# Reading a nanobody interface, mutation by mutation

The starting design is a 124-residue nanobody modelled against a patch of loops on a bacterial CENP-V/GFA domain-containing protein. All structures here, and all judgments of whether a mutation strengthens, weakens or preserves binding, are computed rather than measured.

Target sequence: MRTGKIIDIHCRCGYKLFRYFKAGKGRLLKCLISRLTDDFVGLTGAETFSRPMCPQCGKELGIIMMIHGEPALKLNQGTIESIRL

Starting nanobody: EVQLVESGGGVVQPGRSLRLSCAASGFTLSIPNMHWVRQAPGKGLEWIGNIFLNGKTNYNPSLKSLVTISRDDSTNTLYLQMNSLRAEDTAIYYCARGPLFKGTPNYYAYFDYWGKGTLVTVSS

Predicted starting complex, target first:
Amino acid sequence: MRTGKIIDIHCRCGYKLFRYFKAGKGRLLKCLISRLTDDFVGLTGAETFSRPMCPQCGKELGIIMMIHGEPALKLNQGTIESIRL
Amino acid sequence: EVQLVESGGGVVQPGRSLRLSCAASGFTLSIPNMHWVRQAPGKGLEWIGNIFLNGKTNYNPSLKSLVTISRDDSTNTLYLQMNSLRAEDTAIYYCARGPLFKGTPNYYAYFDYWGKGTLVTVSS
């Protein structure tokens, strides 16, 4: 049974960064790269410990880390806002 | 196909100013994170600065007071204004599209489109 939802992740400057399948409840702290759709930043294939930037304003979005053998973006909460579809 | 073409180079006297242009073609939308990079004769690449879609710029601290990067999205053109030119500013100047992450060692390996460069010679 699926319990997740699809959300859009935006930079606070307004730029749409990617679409994400959020499987869990609670606050979104990390995004598994495997769950991205519509990747406007180029997060797929990003190296571990890289610090992706917003294409529009250049603010740091977070840091790429490995979680259980999968790459994830640890979100900079001050830069990111989510928008429900 | 994406192409970047620099222009505006030439011979200029020390103390003068010069504006370089980088015309972009083959893009369907504005190009994020554009850079100027230069290479003096016999030297490695030196980063000058970059510009994001909203016009925010970052500069090499050693060049910050001498250069200004701007963009005109209506003509899809990137500019580099250089002031108070010195002989040490003699170089080939490139525009390039950079990655959307903070710099790392070998950062230039992640630039995916480069112009052919335009030569600036500062000579008295």

Residues are numbered sequentially along each chain, not by an antibody scheme.

All three binding loops reach the target. In CDR1, Pro32 rests against target Pro55. In CDR2, Phe52, Leu53 and Asn54 lie along the target stretch from Met53 to Gly58, with Leu53 also touching target Tyr15. In CDR3, Leu100 and Lys102 form backbone hydrogen bonds with target Met53 and Arg51, Phe101 meets target Ser50, and Tyr110 hydrogen-bonds to target Glu47.

Each candidate is made from, and compared with, the best design so far, called the parent sequence.

## CDR2 and the contact with target Glu47

When you put L53F into the binder, predicted affinity falls. In the parent sequence, Leu53 of CDR2 fits against target Tyr15, Pro55 and Gln56, and its backbone bonds to that of Pro55. With phenylalanine, the binder cannot be placed reliably. The rigid ring may be too bulky here, and the mutation is dropped.

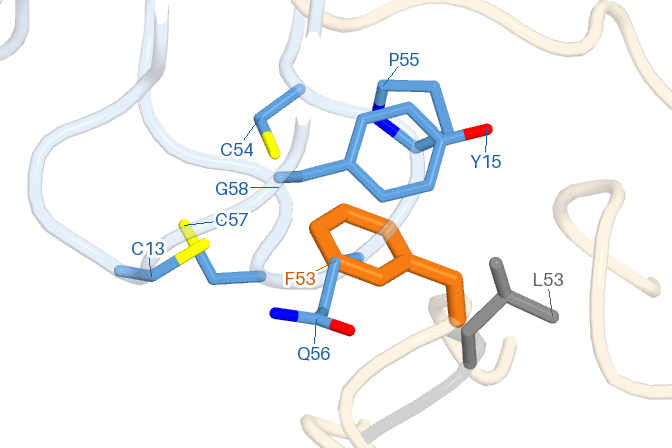
L53F laid onto the parent sequence's pose, with the old side chain gray, the new one orange, and target residues including Tyr15, Pro55 and Gln56 blue. Dashes in these pictures mark polar contacts in a single prediction; only those that persist from model to model count as bonds in the text.

Variant P105S behaves as an improved binder in the predictions. Pro105 in CDR3 has no lasting contact with the target, whereas serine hydrogen-bonds to target Glu47 through both backbone and side chain. Proline lacks a backbone NH and a hydroxyl, so serine plausibly supplies donors that this acidic residue can use. Some CDR1 and CDR2 contacts also shift, and P105S is carried forward.

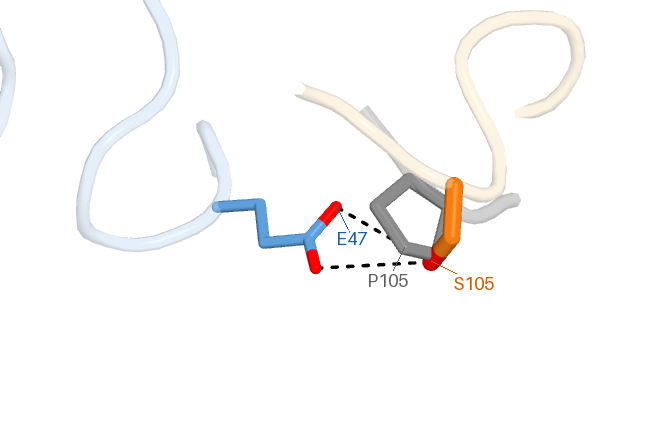
P105S beside target Glu47, with the previous binder laid onto the new pose.

## Around target Pro55

The predicted outcome of F52Y is a large loss of binding. Phe52 in CDR2 now lies against target Met53, Cys54, Pro55 and Gly58, but the tyrosine candidate yields no trustworthy complex. Tyrosine adds only a hydroxyl, which suggests that the ring's tip has no spare room or no polar partner. Phe52 stays.

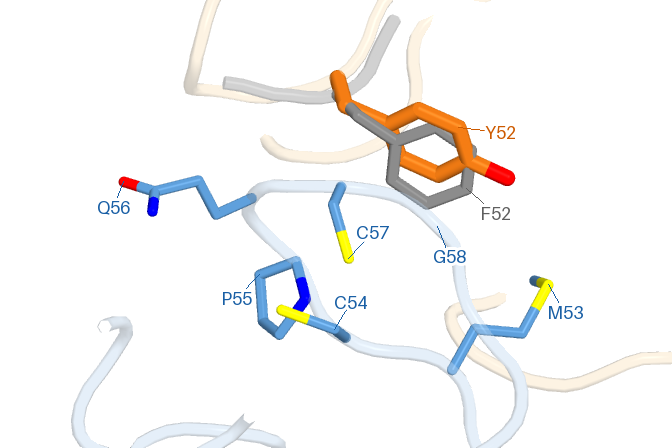
F52Y next to the target stretch from Met53 to Gly58.

The N33I variant probably binds more strongly, according to the modelling. This CDR1 position touches target Pro55 both before and after, so the gain may come from meeting the nonpolar proline ring with a hydrocarbon instead of an amide. Among several shifts nearby, binder Leu53 regains its contact with that proline. N33I joins the parent sequence.

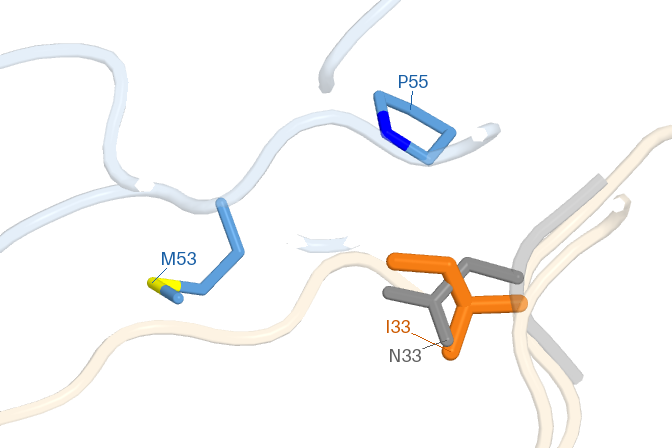
N33I with target Met53 and Pro55.

Introducing L53G and T104S together increases predicted affinity. Gly53 gives up leucine's side-chain contacts, but its backbone now bonds to target Gln56 as well as Pro55, perhaps because glycine lets CDR2 bend more freely. In CDR3, Ser104 keeps threonine's hydrogen bond to target Glu47. Elsewhere, binder Ile31 gains a backbone hydrogen bond to target Tyr15, and binder Lys102 a salt bridge to target Glu60. Both mutations are kept, though neither can be credited alone.

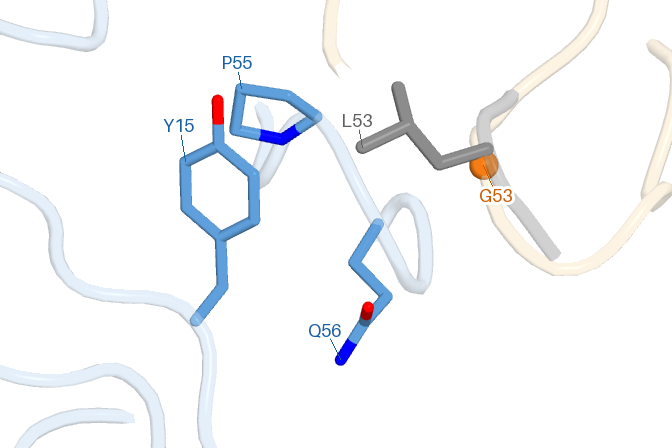
L53G with target Tyr15, Pro55 and Gln56.

## CDR3 along target Met53

When you put L100A and F101Y into the binder, predicted affinity falls sharply. In the parent sequence, Leu100 leans on target Met53, while Phe101 nestles among target Leu43, Ala46, Ser50 and Pro52. The candidate has no dependable binding geometry. One mutation removes nonpolar surface and the other adds a hydroxyl, but this pair cannot separate their effects. Neither is kept.

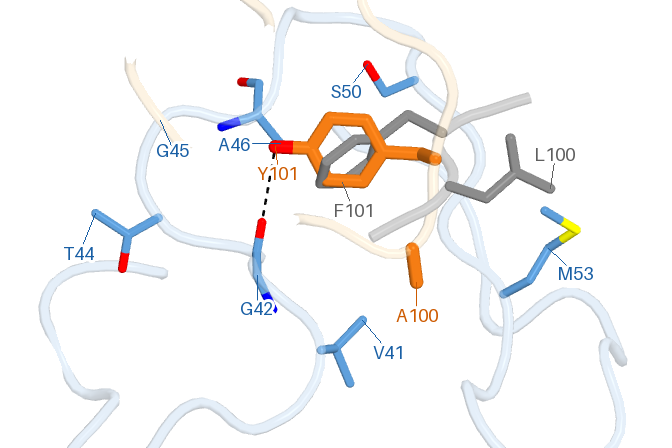
L100A and F101Y among target residues including Val41, Ala46, Ser50 and Met53.

Variant L100A, taken alone, is modelled as a severely compromised binder. Alanine preserves the backbone bond to target Met53 but loses leucine's packing against it, and neighbouring Phe101 loses touch with target Leu43. The larger side chain appears to help seat CDR3. L100A is discarded, and it could account for the previous result without any harm from F101Y.

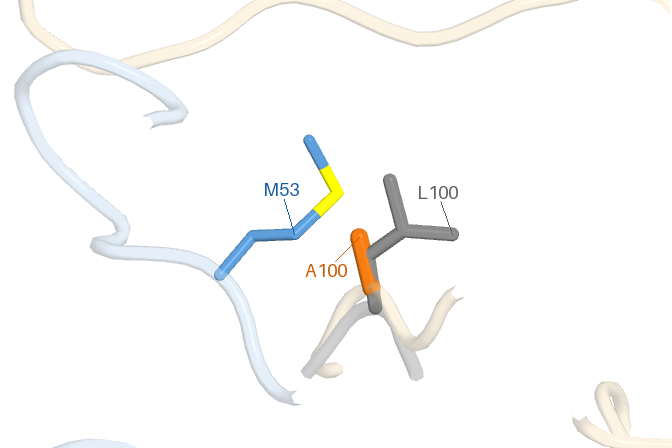
L100A beside target Met53.

## Partners of target Pro55 and Glu47

The computed outcome of I33N with S105G is a large loss of binding. Asn33 still touches target Pro55, but Gly105 makes none of serine's hydrogen bonds to target Glu47, and binder Ser104 loses its bond to that residue too. Binder Tyr108 gains contact with target Glu47 and Ser50, apparently without compensating. The pair is set aside.

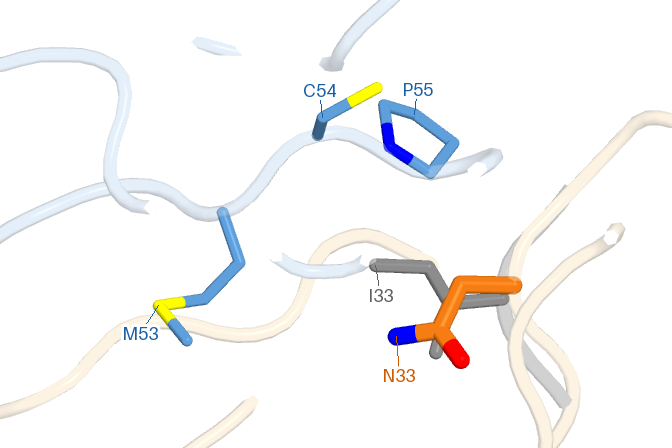
I33N, one mutation of the pair, with target Met53, Cys54 and Pro55.

The single I33N variant is expected to bind less strongly. Contact with target Pro55 persists, though through a more polar side chain, and the salt bridge from binder Lys102 to target Glu60 disappears. The loss is milder than with the pair, suggesting that S105G adds a cost of its own. Ile33 remains.

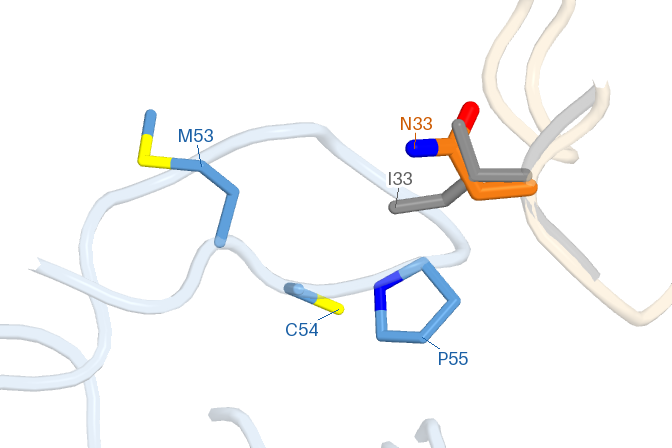
I33N alone, facing target Met53, Cys54 and Pro55.

Introducing F52T into the binder greatly decreases its predicted affinity. Phenylalanine's ring covers target Pro55 and Gly58, whereas threonine offers a hydrogen bond to the backbone of target Gln56. Binder Ile31 and Gly53 also lose their bonds to target Tyr15 and Gln56, respectively. A new polar contact seems a poor exchange for the ring's broad surface, and the mutation is rejected.

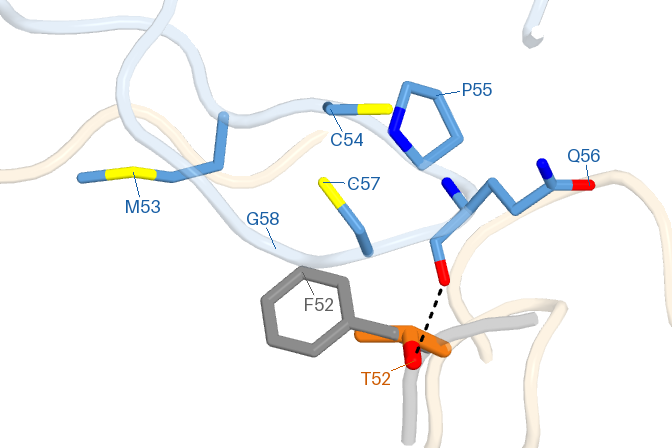
F52T near target residues including Pro55, Gln56 and Gly58.

## The long side chains of CDR3

When you put Y110N into the binder, predicted affinity holds about steady. Tyr110 sits against target Ala46 and hydrogen-bonds to the backbone of Glu47, while asparagine only grazes target Thr44, Gly45 and Ala46. Contacts vanish without a clear penalty, so a visible interaction need not be an important one. With no gain, the parent sequence stands.

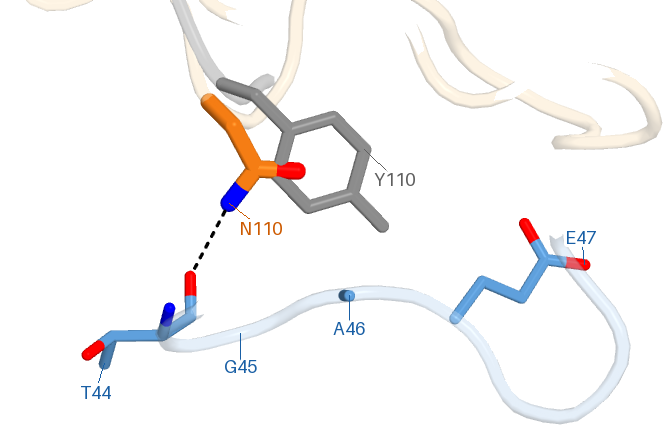
Y110N beside target Thr44, Gly45, Ala46 and Glu47.

Variant F101L is predicted to behave much like the parent sequence. Leucine retains contact with target Ala46 and Pro52 but not with Leu43 or Ser50. Binder Lys102 meanwhile trades its salt bridge for contact with target Met53. A smaller hydrophobic side chain seems sufficient here, but the mutation is not adopted.

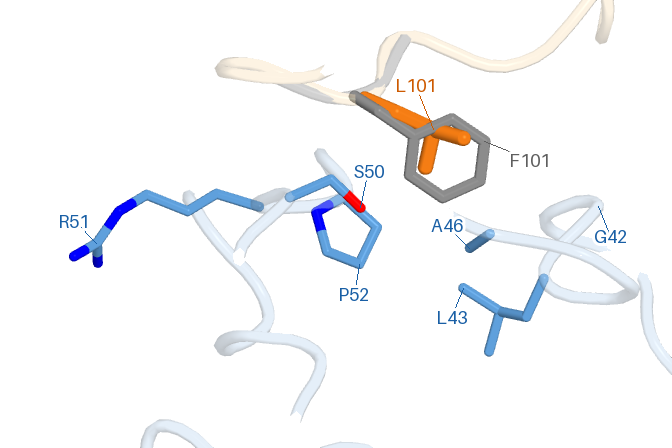
F101L among target residues including Leu43, Ala46, Ser50 and Pro52.

The outcome of K102Q is no real change in predicted binding. Glutamine keeps the backbone bond to target Arg51, loses the salt bridge to target Glu60, and lies against target Met53 instead. The charge pair may be worth little, or the new contact may offset its loss. Lys102 is retained.

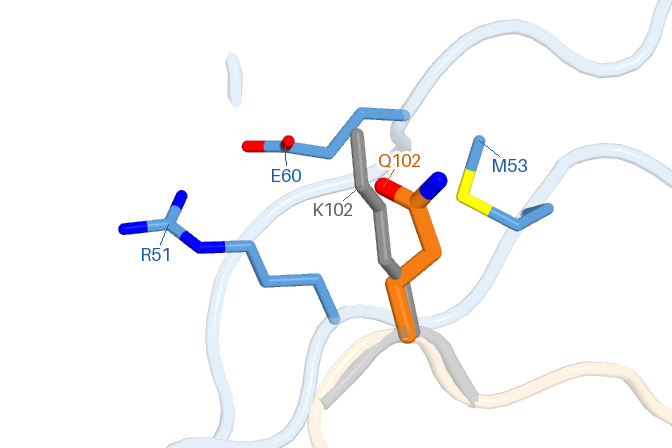
K102Q with target Arg51, Met53 and Glu60.

The variant carrying L100A and K102R is predicted to bind far less strongly. The backbone of Ala100 bonds to target Val41 instead of Met53, and Arg102 has no persistent partner, leaving behind lysine's links to target Arg51 and Glu60. This part of CDR3 appears to slip out of alignment. Since L100A is very costly alone, arginine need not be to blame. The pair is dropped.

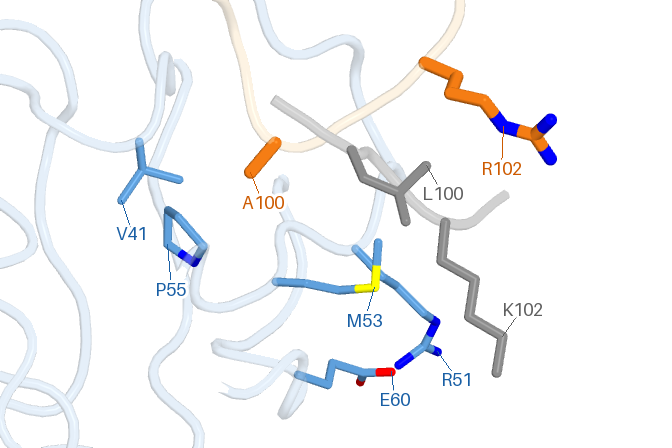
L100A and K102R with target residues including Val41, Arg51, Met53 and Glu60.

## Backbone pairing in CDR2 and CDR3

Introducing G53L and S104H decreases modelled affinity steeply. Leu53 restores side-chain contacts with target Tyr15, Pro55 and Gln56 but lacks glycine's backbone bond to Gln56. His104 touches and hydrogen-bonds to target Glu47 and Ser50, while binder Ser105 loses its backbone bond to Glu47 and binder Lys102 its salt bridge. Added bulk may disturb the close fit of the loops, though either mutation could be responsible. Neither is carried forward.

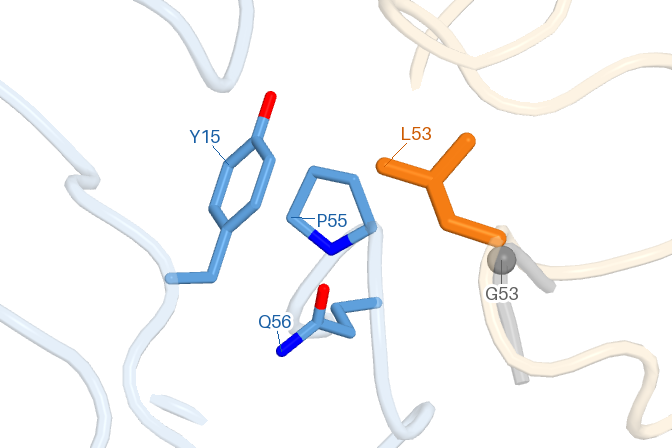
G53L against target Tyr15, Pro55 and Gln56.

When you put K102R into the binder alone, computed affinity stays about level. Like glutamine, arginine preserves the backbone bond to target Arg51 and exchanges the Glu60 salt bridge for contact with target Met53. This supports L100A as the main cause of the loss when the two are combined. The parent sequence is unchanged.

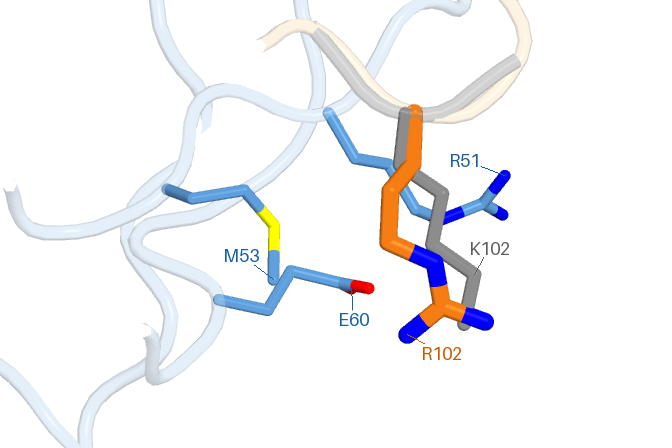
K102R with target Arg51, Met53 and Glu60.

The variant combining F52H and G53T behaves as a badly compromised binder in the modelling. In the parent sequence, Phe52 covers target Pro55 and Gly58, and Gly53 pairs with the backbone of target Pro55 and Gln56. The candidate gives no reliable arrangement, so its contacts cannot explain the result. A more polar ring, a branched residue replacing glycine, or both could be at fault, and both are rejected.

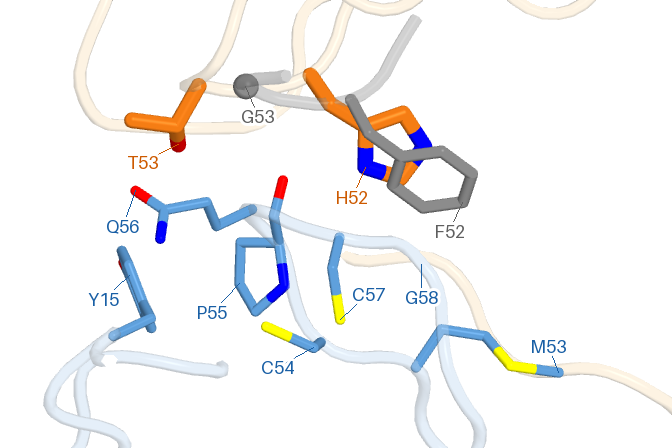
F52H and G53T near target Tyr15 and the stretch from Met53 to Gly58.

The predicted outcome of L100G is a large loss of binding. Leu100 holds target Met53 through both side chain and backbone, and with glycine no convincing complex emerges. As with alanine, nonpolar surface is removed, and extra flexibility may further unsettle CDR3. Leu100 stays.

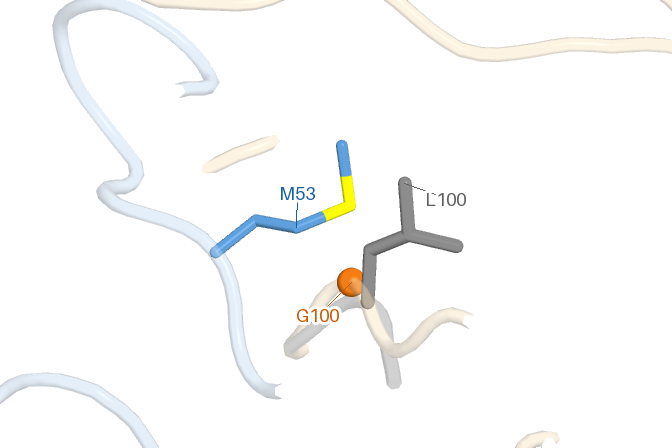
L100G beside target Met53.

## The whole interface

The best design overall carries N33I, L53G, T104S and P105S. It is predicted to bind far better than the starting nanobody, and its interface is modelled with confidence.

Final sequence: EVQLVESGGGVVQPGRSLRLSCAASGFTLSIPIMHWVRQAPGKGLEWIGNIFGNGKTNYNPSLKSLVTISRDDSTNTLYLQMNSLRAEDTAIYYCARGPLFKGSSNYYAYFDYWGKGTLVTVSS

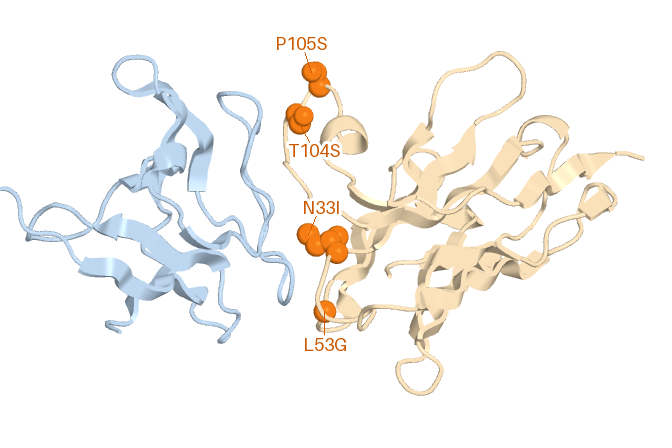
The final complex, with the target pale blue, the binder pale orange, and side chains that differ from the start as orange spheres.

The predictions favor a binder that pairs its backbone with target Arg51, Met53, Pro55 and Gln56 and supports those bonds with nonpolar side chains. Binder Phe52 and Ile33 provide that support at target Pro55, and binder Leu100 provides it at target Met53. Facing target Glu47, they favor small hydrogen-bond donors, most clearly Ser105. Binder Gly53 and Ser104 are favored as a pair, with their separate contributions unresolved.

Other binder positions look more forgiving: 101 accepts phenylalanine or leucine, 102 accepts lysine, glutamine or arginine, and 110 accepts tyrosine or asparagine. The changes to avoid, by these predictions, are shrinking Leu100, giving position 52 a polar group, putting asparagine at 33, placing a bulky ring at 53, and removing the hydrogen bonds from Ser105 to target Glu47.